# Nanobody substitutions against a Clostridium botulinum phage protein

Target, a phage protein from Clostridium botulinum: MSMNADFQVILKKENDKGEIIDKPLTIVCQSKNPARMVDFHCECIGKNGQMLVGTFVEKAVEENLIVSPKNLIEQINESENVIELYAEIMKEVAEFSDNPKRYRLAKETSKLKDKEQSNK

Starting nanobody, numbered sequentially along the chain: QVQLVESGGGSVQAGGSLRLSCVASGDISSIYNMGWFRQAPGKEREGVAALSTLLGITYYADSVKGRFTVSLDNAKNTVYLQMNSLKPEDTALYYCAARSGWMFVGGNPGFYSYWGQGTQVTVSA

Predicted complex (target, then binder):
Amino acid sequence: MSMNADFQVILKKENDKGEIIDKPLTIVCQSKNPARMVDFHCECIGKNGQMLVGTFVEKAVEENLIVSPKNLIEQINESENVIELYAEIMKEVAEFSDNPKRYRLAKETSKLKDKEQSNK
Amino acid sequence: QVQLVESGGGSVQAGGSLRLSCVASGDISSIYNMGWFRQAPGKEREGVAALSTLLGITYYADSVKGRFTVSLDNAKNTVYLQMNSLKPEDTALYYCAARSGWMFVGGNPGFYSYWGQGTQVTVSA
């Protein structure tokens, strides 16, 4: 009954020459049952009602809401754009969690559009 | 699509009160998260107050807690920000924002998809 979707983020990495290069990374999400998703979300809300973005992303990997890559936290922490990546990943995973079916369809449509442009 | 229209801004002396209104219209059936954000010149946009109408969770920035209250009138599709005990440092352009979906994201402006044009609040010493 689980539904998967993916999205891509860009890691900013320093190469051996000291240059900052872009490295695309595909992240795969897997839906959880709705009751667990509500509880998971509530565990990531601080006392003042703030979303704990770091906690959300790290727990999402731990609890298989993010299923690939398994070493996601290591990869993003090694990147030059760590804070931006946490924010971006949180945003995408939250949108997936809101409505996994709609998110998956939107991402599939976007991939077909990109493929058509590159095949022209 | 969702349209948000703010009103109620203006000039007030320190210690005064204002009530901002934000009317939501359009495809609002999945809008459960609404909030108020502000941006002073030269500063980043920051969350002021937000609420989840579905989960009953509210967020207030520390700087406004106890002075500001966010509330909703479902019949009018209007979210309010009651601002009491205003200070000069509350001077900013205030935005209403909304997010489609049930997940409450607090006062993080980057997670909100729909934005009003803003209403100016100016607090004189």

All structures and binding effects described here are computed estimates that only experiments could confirm.

## Step 1: S100R and W102Y

These CDR3 substitutions sharply decreased predicted affinity relative to the starting design, the initial parent. Binder Trp102 had rested against target Met37, Val38, His41 and Asp98 and hydrogen-bonded to the target's Ser97 backbone, while binder Ser100 only grazed Asp98. The variant had no reliable binding pose. Tyrosine may have covered too little of this patch, but the arginine could also have been responsible.

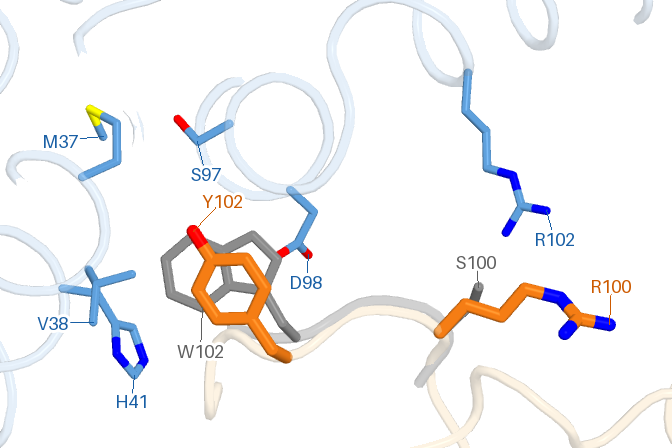
W102Y and S100R near target Met37, Val38, His41, Ser97 and Asp98, with old side chains gray, new ones orange and target residues blue. Throughout, dashed lines are the polar contacts of just the one model drawn; the description keeps to bonds found in a majority of the models.

## Step 2: R99Y

Predicted affinity decreased steeply with R99Y in CDR3. The parent's Arg99 formed a salt bridge with target Asp98, which neutral tyrosine cannot reproduce. The complex could no longer be modelled with confidence, suggesting that this charge pair helped anchor the loop.

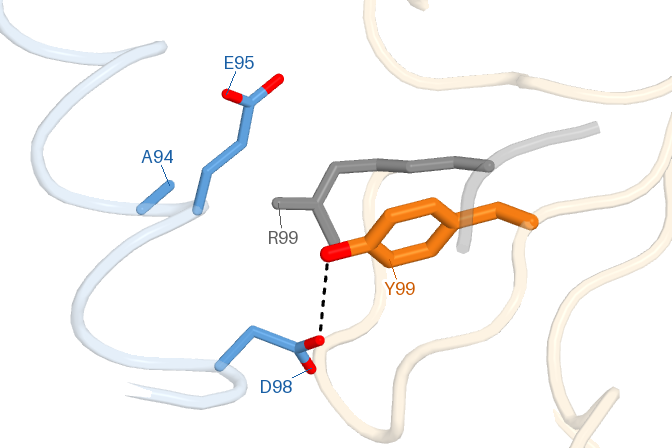
R99Y beside target Ala94, Glu95 and Asp98.

## Step 3: R99N and G110Q

This CDR3 pair also caused a large decrease in predicted affinity, and the binder's placement became uncertain. Asparagine, short and uncharged, could not replace the salt bridge to target Asp98, while binder Gly110 had only brushed target Lys91. Given step 2, losing Arg99 was a plausible cause, though the glutamine's effect was not separated.

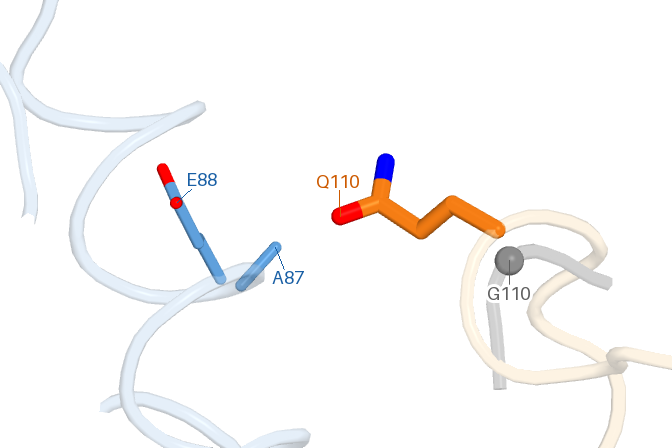
G110Q beside target Ala87 and Glu88.

## Step 4: Y59R and S100R

Combining Y59R in CDR2 with S100R in CDR3 decreased predicted affinity greatly. Binder Tyr59 had lain against Gly49 and Gln50 in a target loop, where a flat ring probably fitted better than a flexible, charged chain. No dependable pose emerged, and S100R, shared with step 1, remained an equally possible cause.

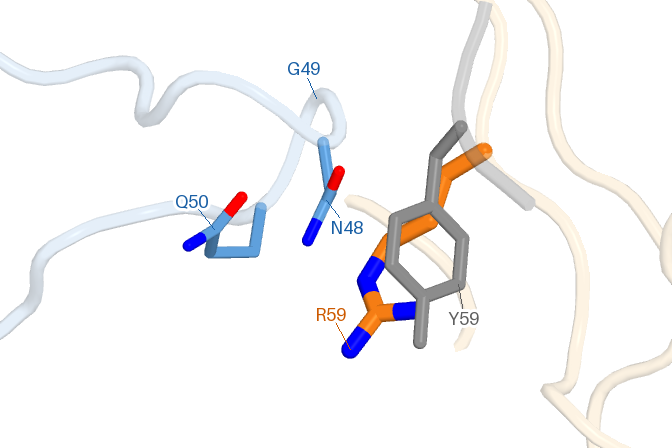
Y59R beside target Asn48, Gly49 and Gln50.

## Step 5: M103F and G110W

Predicted affinity increased greatly with these CDR3 substitutions, and the variant became the parent. Binder Met103 had contacted target His41, Phe56 and Ala94. Phe103 kept those contacts and the backbone hydrogen bond to target Asp98, and also reached Met51, Met90 and Ser97, apparently filling this largely hydrophobic pocket more completely. Binder Trp110 lay against target Lys91, which glycine had scarcely reached. Either ring, or both, could have produced the gain.

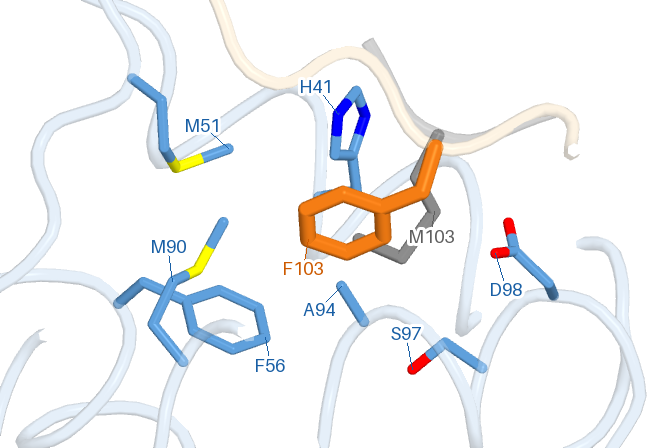
M103F among target His41, Met51, Phe56, Met90, Ala94, Ser97 and Asp98.

## Step 6: V105M

On its own, V105M in CDR3 produced a large decrease in predicted affinity. Methionine touched target Met90, as valine had. Elsewhere, binder Trp102 lost its hold on target Ser97 and binder Ile57 left target Ile45, although new contacts formed with target Met37 and Gly49. The longer side chain may have shifted the binder in this particular parent.

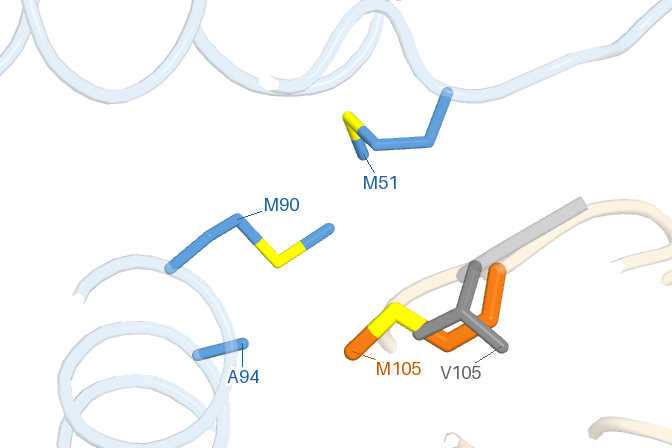
V105M near target Met51, Met90 and Ala94.

## Step 7: N108F

N108F in CDR3 increased predicted affinity and was carried forward. Binder Asn108 had made no lasting contact, whereas phenylalanine settled against target Gln50 and Val53. Binder Val105 now touched target Met51 and formed a backbone-to-backbone hydrogen bond with it, and the backbone of binder Gly107 bonded to Gln50. Securing this target loop apparently outweighed binder Phe111's lost contacts with target Val53, Ala87 and Met90.

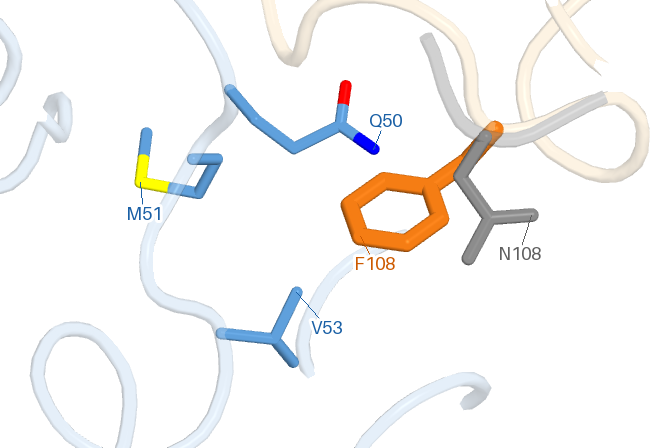
N108F beside target Gln50, Met51 and Val53.

## Step 8: Y59S and F104R

With Y59S in CDR2 and F104R in CDR3, predicted affinity decreased sharply and no trustworthy pose was found. Serine removed the ring that had covered target Asn48, Gly49 and Gln50. Binder Phe104 had bonded to target His41 through its backbone, which arginine could in principle do too, but the added charge may have suited the site poorly. The effects could not be separated.

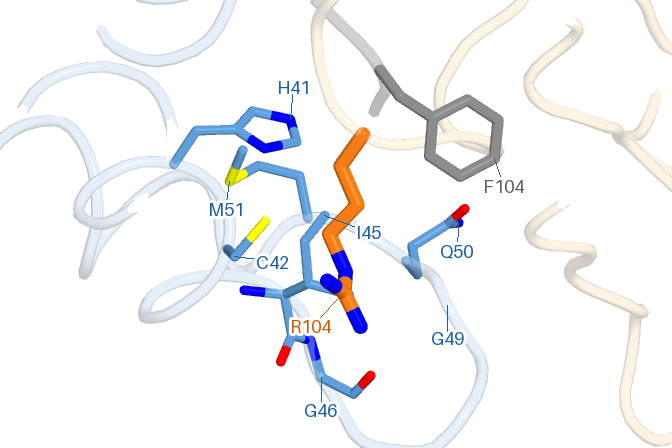
F104R, laid onto the parent's pose, near target His41, Cys42, Ile45 and Gly49.

## Step 9: L55F and F103H

A large decrease in predicted affinity followed L55F in CDR2 and F103H in CDR3. Binder Phe55 met target Val38 and His41 more fully than leucine had. Binder His103 added a hydrogen bond to target Asp98 but lost Met51 and Met90, and the binder's bonds to the backbones of target Ser97 and Met51 disappeared. A smaller, polar ring probably suited the pocket less well, though Phe55 may have contributed.

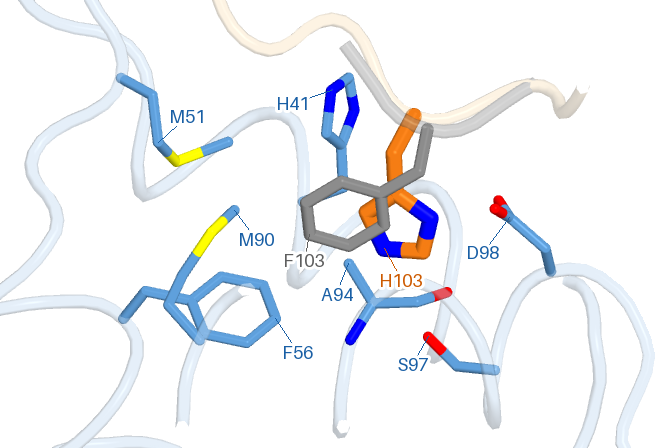
F103H among target His41, Met51, Phe56, Met90, Ala94 and Asp98.

## Step 10: L55Q and F104W

Predicted affinity decreased when L55Q in CDR2 was paired with F104W in CDR3. Binder Gln55 remained at the fringe of the interface. Binder Trp104 kept the backbone bond to target His41, reached Ile45 and hydrogen-bonded to the Gly49 backbone. However, binder Val105 lost its bond and contact with target Met51, and binder Trp110 left target Val53. The bulky indole may have displaced the loop, but it was not tested alone.

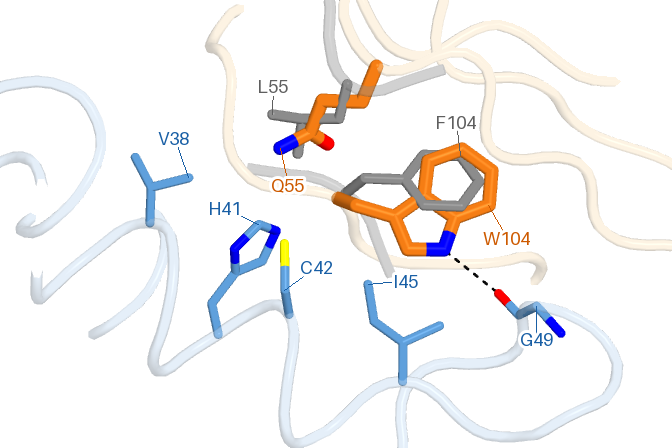
F104W and L55Q near target Val38, His41, Cys42, Ile45 and Gly49.

## Step 11: T58L and V105I

T58L in CDR2 and V105I in CDR3 left predicted affinity essentially unchanged, so the parent was kept. Like threonine, binder Leu58 only skimmed target Asn48 and Gly49. Binder Ile105 preserved the interactions with target Met51 and extended to Met90, suggesting room for a somewhat larger hydrophobic side chain.

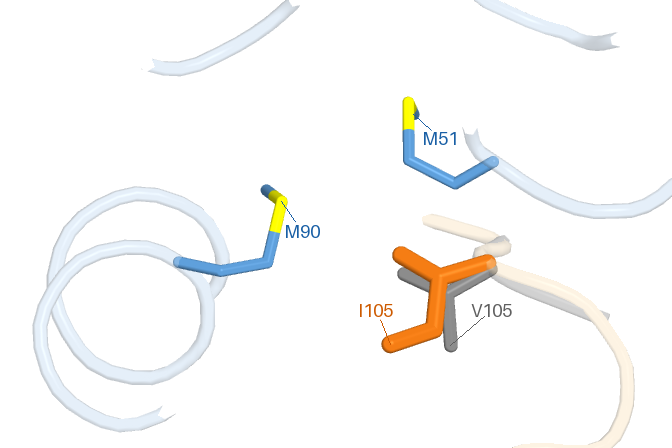
V105I beside target Met51 and Met90.

## Step 12: F103K and V105Q

These CDR3 substitutions decreased predicted affinity drastically. Lysine replaced the binder's ring in the pocket lined by target Met51, Phe56 and Met90, and glutamine replaced the valine against Met51. The resulting pose was too uncertain to interpret, but burying charged or polar groups on this surface would probably be costly.

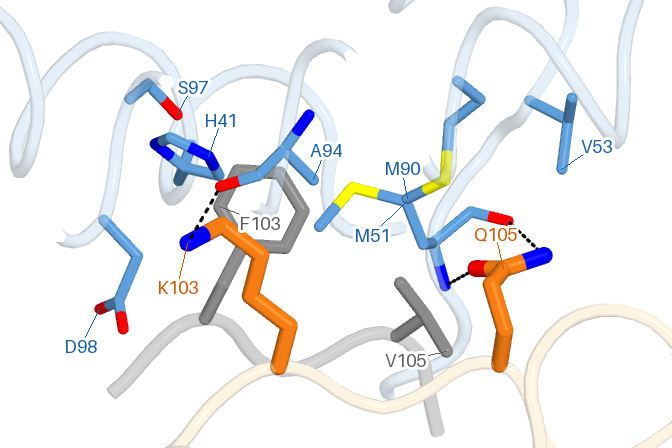
F103K and V105Q near target His41, Met51, Val53, Met90, Ala94 and Asp98.

## Step 13: F103Y

Adding a hydroxyl through F103Y in CDR3 decreased predicted affinity. Binder Tyr103 retained most of phenylalanine's contacts and the backbone bond to target Asp98, but lost target Met51. The hydroxyl gained no hydrogen bond to the target, so the pocket seemed to prefer a wholly nonpolar ring.

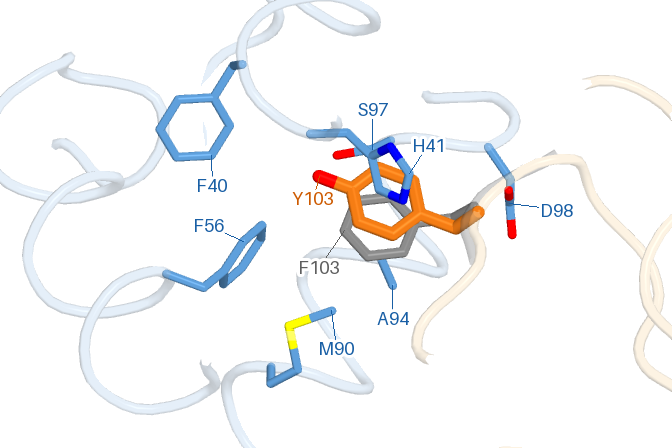
F103Y among target Phe40, His41, Phe56, Met90, Ala94 and Ser97.

## Step 14: S100T and F103L

Predicted affinity showed a large decrease with this CDR3 pair. Binder Thr100, like serine, hardly reached target Asp98. Binder Leu103 kept target His41, Phe56 and Ala94 but fell short of Met51, Met90 and Ser97, and the backbone bond between binder Val105 and Met51 was lost. Leucine probably underfilled the pocket, although a cost from threonine was not excluded.

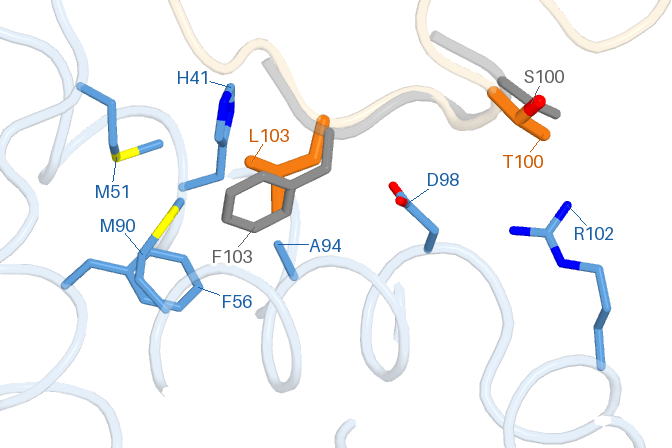
F103L and S100T near target His41, Met51, Phe56, Met90, Ala94 and Asp98.

## Step 15: Y59S and V105R

Y59S in CDR2 together with V105R in CDR3 decreased predicted affinity steeply, leaving no credible pose. The binder again lost its ring against target Asn48, Gly49 and Gln50, and a charged side chain replaced the valine beside target Met51. Either change could have loosened its grip on that loop.

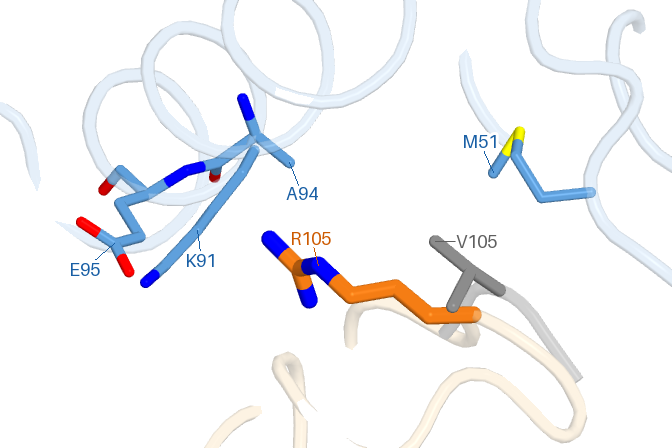
V105R near target Met51, Lys91, Ala94 and Glu95.

## Step 16: F104Y and V105M

Predicted affinity increased with these CDR3 substitutions, and both were kept. Binder Tyr104 retained the backbone bond to target His41, added contacts with Ile45 and Gly49, and hydrogen-bonded to the Gly49 backbone. Binder Met105 held on to target Met51, including the backbone bond lost in step 10, and reached Met90, while binder Trp110 left target Val53. V105M had been costly in step 6, so its effect may have depended on Phe108 or Tyr104, or the tyrosine may have outweighed it.

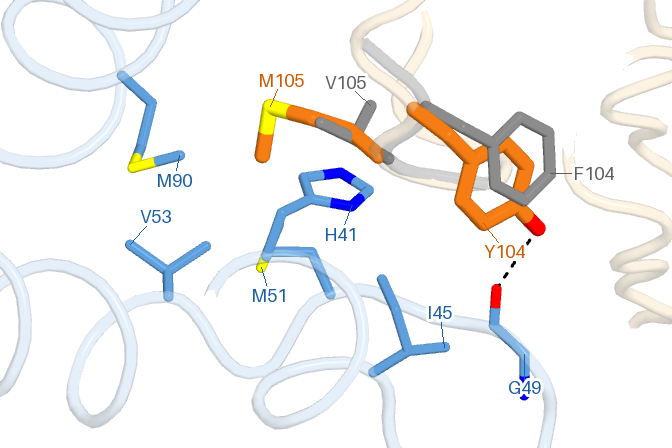
F104Y and V105M near target His41, Ile45, Gly49, Met51, Val53 and Met90.

## The best design

The step 16 variant was the best overall, carrying M103F, F104Y, V105M, N108F and G110W. Its interface was modelled confidently, and its predicted affinity was far higher than the starting design's.

Final sequence: QVQLVESGGGSVQAGGSLRLSCVASGDISSIYNMGWFRQAPGKEREGVAALSTLLGITYYADSVKGRFTVSLDNAKNTVYLQMNSLKPEDTALYYCAARSGWFYMGGFPWFYSYWGQGTQVTVSA

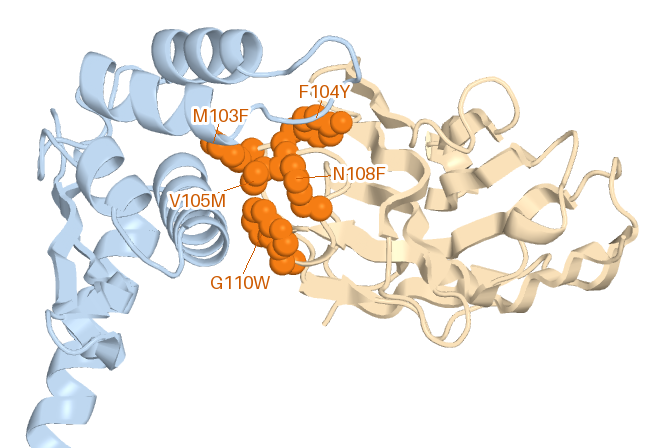
The final complex, with the target pale blue, the binder pale orange and side chains that differ from the start as orange spheres.

## What the predictions favor against this target

The predictions favored a largely aromatic CDR3 anchored at target Asp98, which took a salt bridge from binder Arg99 and hydrogen bonds from the backbones of binder Trp102 and Phe103. Tryptophan at binder position 102 covered target Met37, Val38 and His41. Phenylalanine at 103 best suited the pocket around target Met51, Phe56, Met90 and Ala94.

Along the target loop from Ile45 to Met51, the favored binder residues were Tyr59, Phe108 and Tyr104, whose hydroxyl could reach backbone atoms, with a hydrophobic residue at 105 bonding backbone-to-backbone with Met51. Binder Trp110 covered target Ala87, Met90 and Lys91, though its own contribution was never isolated.

The predictions argued most directly against losing binder Arg99 or adding a hydroxyl at 103. Paired substitutions also cautioned against replacing Tyr59 or Trp102, smaller or charged residues at 103, polar residues at 105, and arginine at 100 or 104. Methionine at 105 was favored only alongside Tyr104 and Phe108.